Engineer: The binder covers a patch of strands on a DUF3313 domain-containing protein from Labrys, along with a neighbouring loop and helix. It is a minibinder of 71 residues.

The target sequence is MTSGHVGRRGFLAIGAGLLLTGCATSYADNPAIPVIRRVQVSGSGNLWLQRMPPYLQRNLVRQLGSRYQPGAKGGATLSVALTDISFPVDSDGGLISIDSVDTLDGRVTLLSSSGGVIKSFPLFATTSSVDAAPEVPDPTPRRYDWLASSYAHWLLSKLV

The starting binder is SLDFDKDYSGMTPEASVADLVAQIVDAAESGEKIDFKKAMGKLSRLMNLLPQPSDEAIEVFKMLQRMEKQQ

What does that surface offer?

Analyst: The target's strands present nonpolar V101 and F124 among T103, T126 and acidic D105. Its loop carries another acid, D99, and its helix carries W154, S157 and K158. The binder meets them with helices 2 and 3 and the connecting loop. All structures and changes in binding here come from computation, not measurement. Each mutant is compared with the parent, the best design so far.

Engineer: What does M to F at position 40, in helix 2, do?

Analyst: Predicted binding is much weaker. The methionine only grazes the target's V101, and with phenylalanine the binder cannot be placed reliably. A rigid ring may not fit where a flexible chain does.

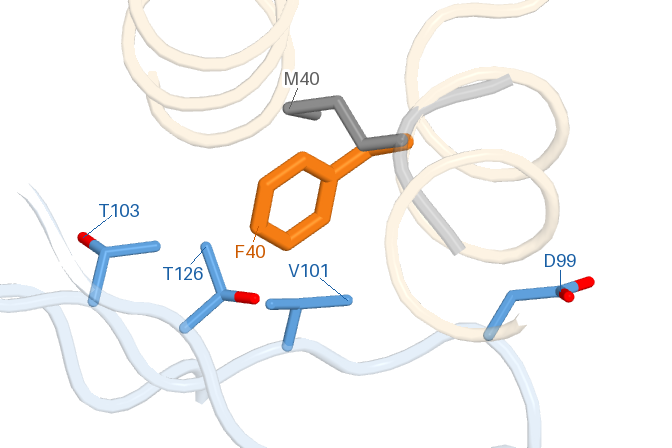
M to F at position 40, overlaid on the parent's pose near target D99, V101, T103 and T126, with the old side chain gray, the new one orange and target residues blue. Here and below, any dashes link polar atoms that lie close in one sampled model; the description keeps to bonds found in a majority of the models.

Engineer: And S to L at position 44, a turn along that helix?

Analyst: This is predicted to impair binding severely. Serine rests against the target's V101 and hydrogen-bonds to its T126, while the leucine mutant has no dependable pose. Leucine's side chain cannot make that bond, which may be the cost.

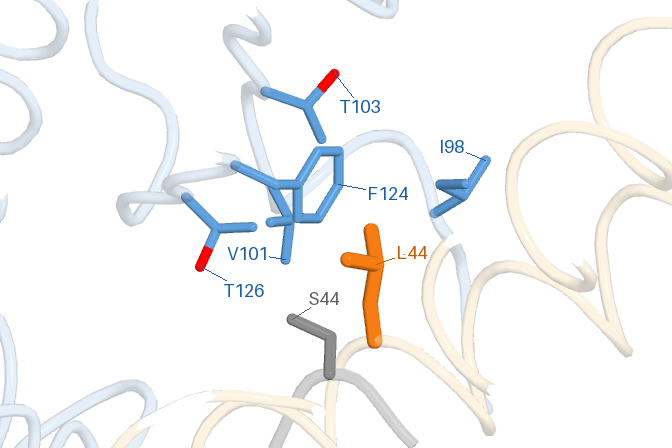
S to L at position 44, with target V101, T103, F124 and T126.

Engineer: What about S to H at position 44?

Analyst: The modelled interaction gets stronger, and this mutant becomes the parent. Histidine keeps a hydrogen bond to the target's T126 and lies against V101, T126 and T127. Covering more surface while staying polar seems to suit the site, although the binder's N48 loses its bond to the T126 backbone.

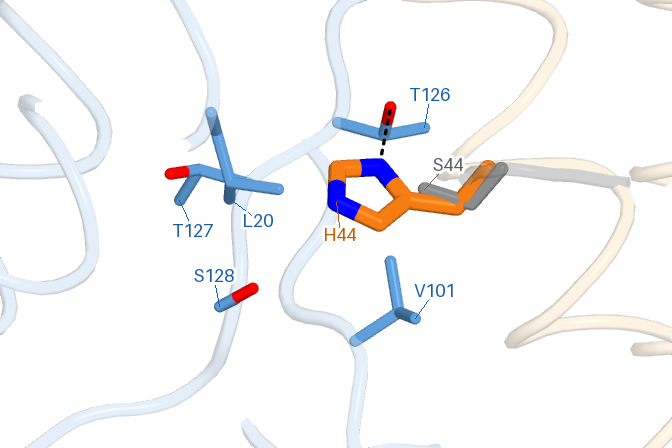
S to H at position 44, with target V101, T126, T127 and S128.

Engineer: In the binder's loop, how does Q to E at position 52 fare?

Analyst: Predicted binding is essentially unchanged, so the parent stays. Contact with the target's K158 becomes a salt bridge, while the binder's N48 loses touch with the target's W154. Water may compete for the charges, leaving little net gain.

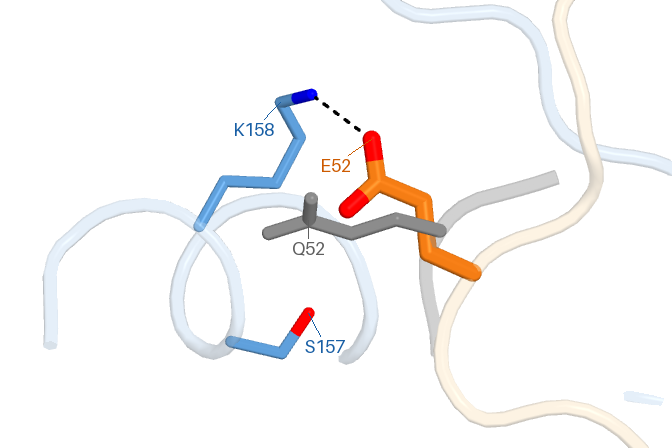
Q to E at position 52, with target S157 and K158.

Engineer: And Q to W at position 52?

Analyst: It is about level by the score and is not kept. Tryptophan lies against the target's S157 as well as K158, and the binder's N48 again leaves the target's W154. Neither charge nor bulk appears to buy much here.

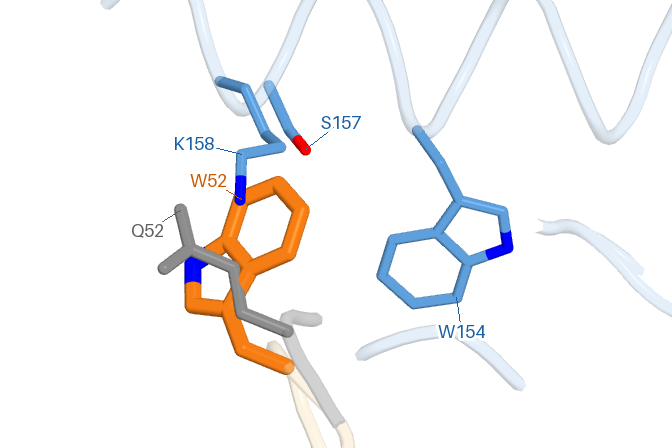
Q to W at position 52, with target W154, S157 and K158.

Engineer: In helix 3, what happens with F to S at position 61?

Analyst: Predicted binding is greatly reduced. The phenylalanine spans the target's V101, T103, F124 and T126, and the serine mutant finds no reliable placement. A small polar group probably leaves that nonpolar patch uncovered.

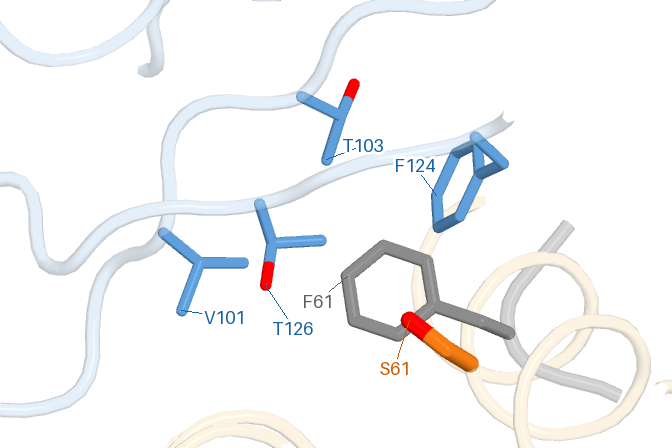
F to S at position 61, with target V101, T103, F124 and T126.

Engineer: Back in helix 2, what about G to K at position 41?

Analyst: The modelled interaction gets weaker. Glycine just brushes the target's D99 and V101, whereas lysine presses on both and hydrogen-bonds to the I98 backbone. The binder's M47 gains contact with target F124, but its K37 and R45 lose their contact and salt bridge with target D99, and its N48 leaves target W154. The long side chain may displace useful neighbours.

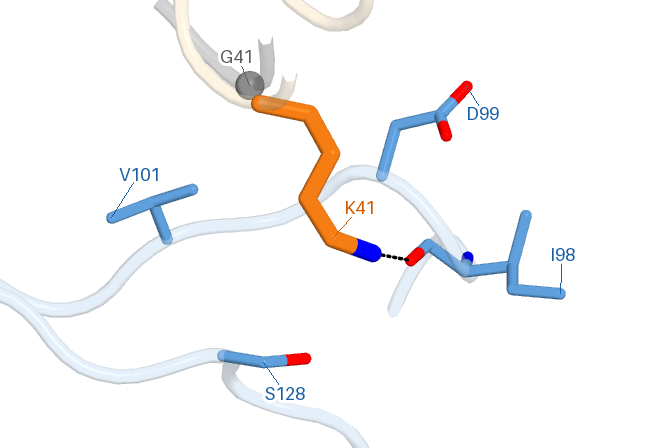
G to K at position 41, with target I98, D99 and V101.

Engineer: What does H to T at position 44 give?

Analyst: Predicted binding is improved, and threonine is carried forward. It touches the same target residues, V101, T126 and T127, and keeps the T126 hydrogen bond, so the gain may lie elsewhere. The binder's M47 now touches target W154, and its L50 backbone hydrogen-bonds to that residue. Its N48 leaves W154 and shifts its bond to the target's T126 backbone, while its K37 loses contact with target D99.

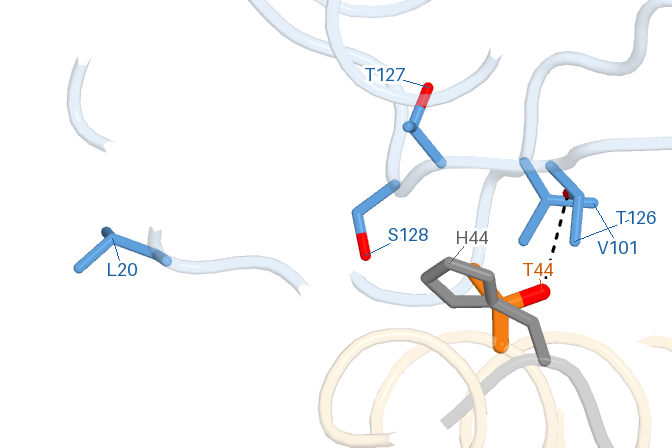
H to T at position 44, with target V101, T126, T127 and S128.

Engineer: How about G to K at position 41, R to Y at position 45 and Q to M at position 52 together?

Analyst: That mutant is far inferior by the score. Lysine bonds to the target's I98 backbone and pairs with D99, but tyrosine gives up arginine's salt bridge to D99 and finds no lasting contact. Methionine only skims the target's helix, where glutamine rested on S157. Losing arginine may matter, but the three effects cannot be separated.

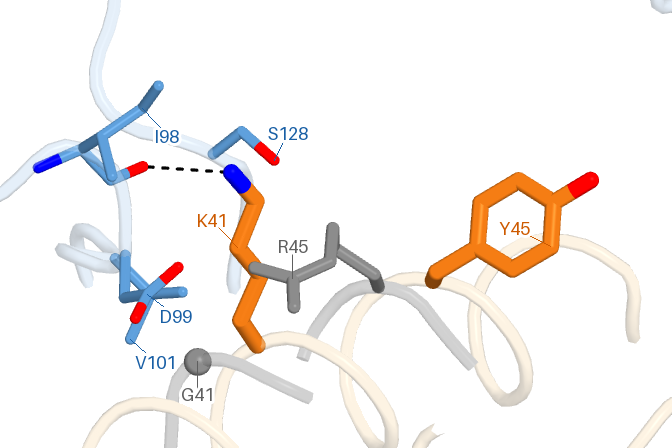
G to K at position 41 and R to Y at position 45, with target I98, D99 and V101.

Engineer: And N to Q at position 48, in helix 2?

Analyst: Predicted binding stays about the same, and asparagine remains. The longer amide trades a bond to the target's T126 backbone for contact with T127 and bonds to the side chain and backbone of S128. It looks like an even exchange.

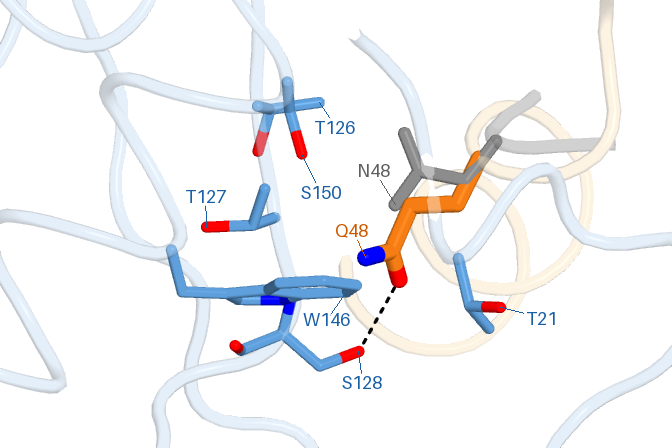
N to Q at position 48, with target T126, T127 and S128.

Engineer: What about L to H at position 49, P to W at position 53 and Q to I at position 65, running from helix 2 through the loop to helix 3?

Analyst: The modelled interaction gets much weaker. Histidine loses leucine's faint contact with the target's G22, tryptophan touches target T126 and W154 where proline touched W154 and K158, and isoleucine settles on target F124. The binder's K37 gains contacts around target D99, but its M47 and L50 let go of target W154, and its N48 of the T126 backbone. Replacing a rigid proline may rearrange the loop, though no mutation is isolated.

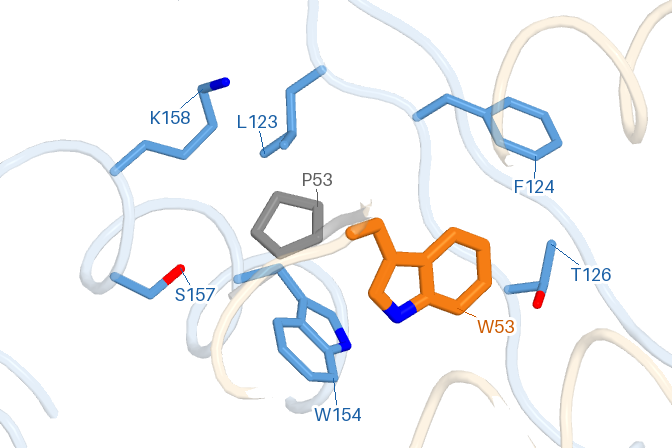
P to W at position 53, with target T126, W154 and K158.

Engineer: How does F to Y at position 61 compare?

Analyst: Predicted binding is far weaker. The ring still covers the target's V101, T103, F124 and T126, although the binder's L50 loses its backbone bond to target W154. The contacts hardly explain so large a drop; burying an unpaired hydroxyl is one possibility.

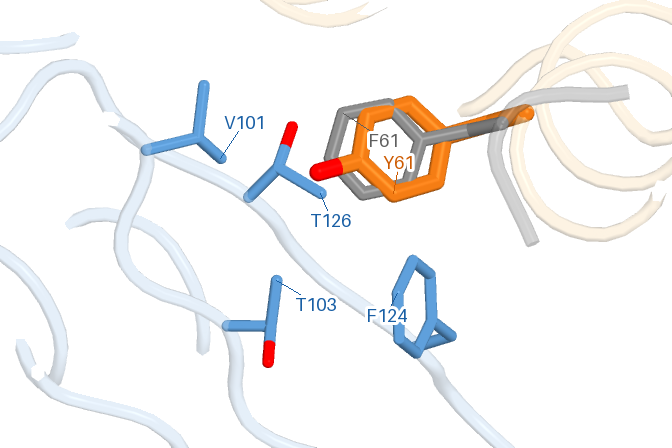
F to Y at position 61, with target V101, T103, F124 and T126.

Engineer: And next door, K to W at position 62?

Analyst: The mutation is predicted to impair binding greatly. Lysine forms a salt bridge with the target's D105 and lies along F124, whereas tryptophan yields no trustworthy pose. The site probably wants a positive charge on a slender chain.

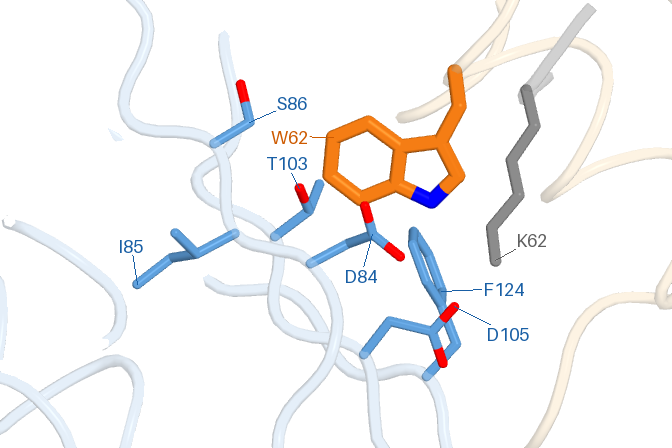
K to W at position 62, with target S86, T103, D105 and F124.

Engineer: What does G to F at position 41 do?

Analyst: Predicted binding is sharply reduced. The ring meets the target's I98, D99 and V101, and the binder's P51 gains a backbone bond to target S157. However, its R45 loses the salt bridge to target D99, and its P53 leaves target K158. As with lysine, bulk here seems to crowd the target's loop.

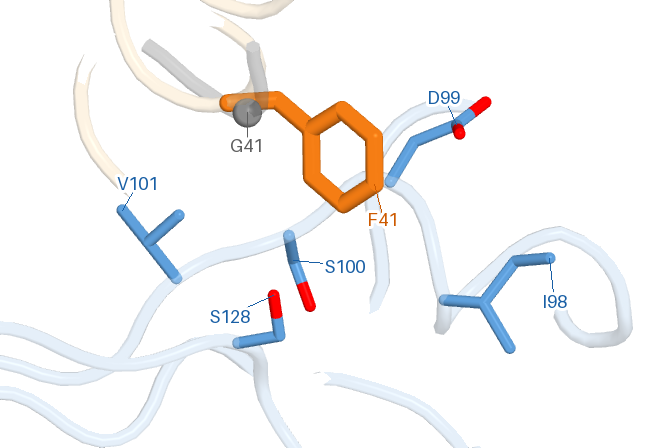
G to F at position 41, with target I98, D99, S100 and V101.

Engineer: How about T to H at position 44 with two helix 3 mutations, I to S at position 58 and Q to M at position 65?

Analyst: This mutant is superior by the score and becomes the parent. Histidine keeps threonine's contacts and adds hydrogen bonds to the side chain and backbone of the target's S128. Serine touches target F124 as isoleucine did, and methionine lies against target T103 and F124, which glutamine scarcely reached.

The binder's N48 now bonds to target T126 and W154 instead of the T126 backbone, its Q52 bonds to the target's S157 backbone, and its M47 and L50 release W154. Methionine plausibly extends the nonpolar contact, but no mutation can take the credit, especially as histidine alone ranks below threonine.

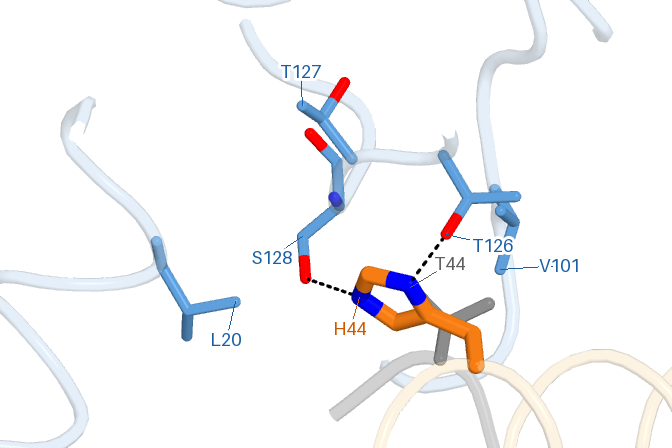
T to H at position 44, with target V101, T126, T127 and S128.

Engineer: And Q to A at position 70, near the end of helix 3?

Analyst: Predicted binding is practically unchanged, so the parent stands. Neither side chain makes a persistent contact with the target, which probably explains the indifference.

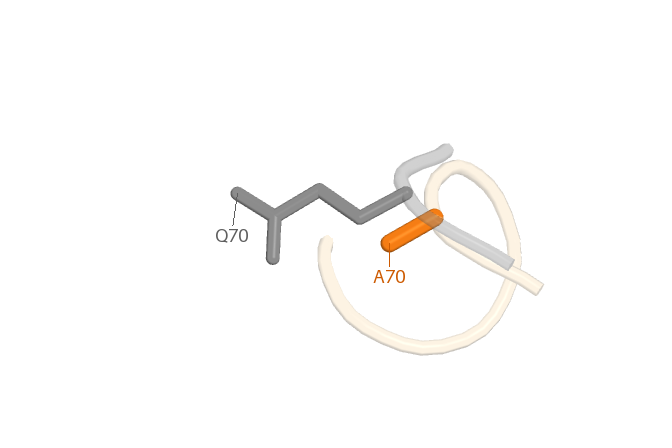
Q to A at position 70, with no target residue near enough to draw.

Engineer: What about K to L at position 37 and N to Y at position 48 in helix 2, with K to R at position 62?

Analyst: The modelled interaction gets weaker. Leucine rests on the target's D99 and S100, where lysine only brushed P88 and D99, and arginine preserves the contacts with target D105 and F124. Tyrosine exchanges asparagine's bonds to target T126 and W154 for glancing contacts. The binder's H44 also loses a bond to target S128, and its R45 one to the target's I98 backbone. The thinner polar network may be responsible, but the blame cannot be assigned to one mutation.

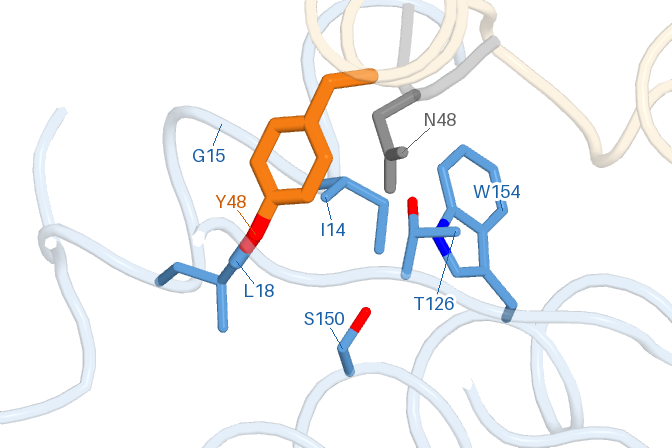
N to Y at position 48, with target G15, T126, S150 and W154.

Engineer: Which design comes out on top?

Analyst: The one that differs from the start by S to H at position 44, I to S at position 58 and Q to M at position 65. Its predicted binding is far stronger than the start's, and its interface is modelled with confidence.

Its sequence is SLDFDKDYSGMTPEASVADLVAQIVDAAESGEKIDFKKAMGKLHRLMNLLPQPSDEASEVFKMLMRMEKQQ

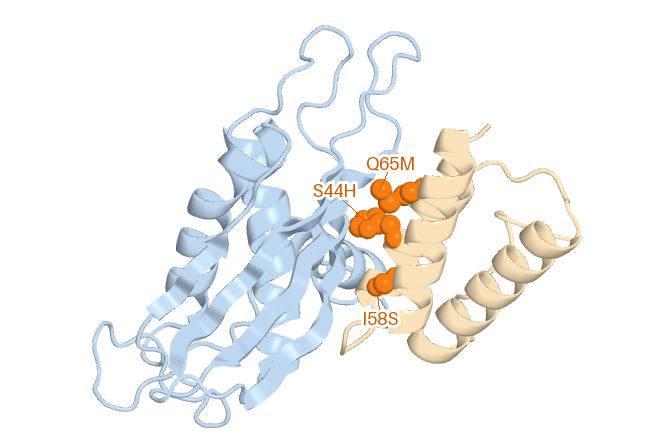
The whole final complex, with the target pale blue, the binder pale orange and side chains that differ from the start as orange spheres.

Engineer: So what does this target want from a binder?

Analyst: The predictions favor phenylalanine at binder position 61 over the target's V101, T103, F124 and T126, and lysine at 62 beside the target's D105. At 44 they favor histidine or threonine, which both fit against the strands and hydrogen-bond to target T126. They favor glycine at 41, apparently leaving room for the binder's R45 to pair with target D99. The top design also has an amide at 48, proline at 53 against the target's helix and methionine at 65 on its strands, though their separate contributions are less certain. Binder positions 52 and 70 tolerate the single mutations tried. The predictions argue against phenylalanine at 40, bulk at 41, leucine at 44, serine or even tyrosine at 61, and tryptophan at 62.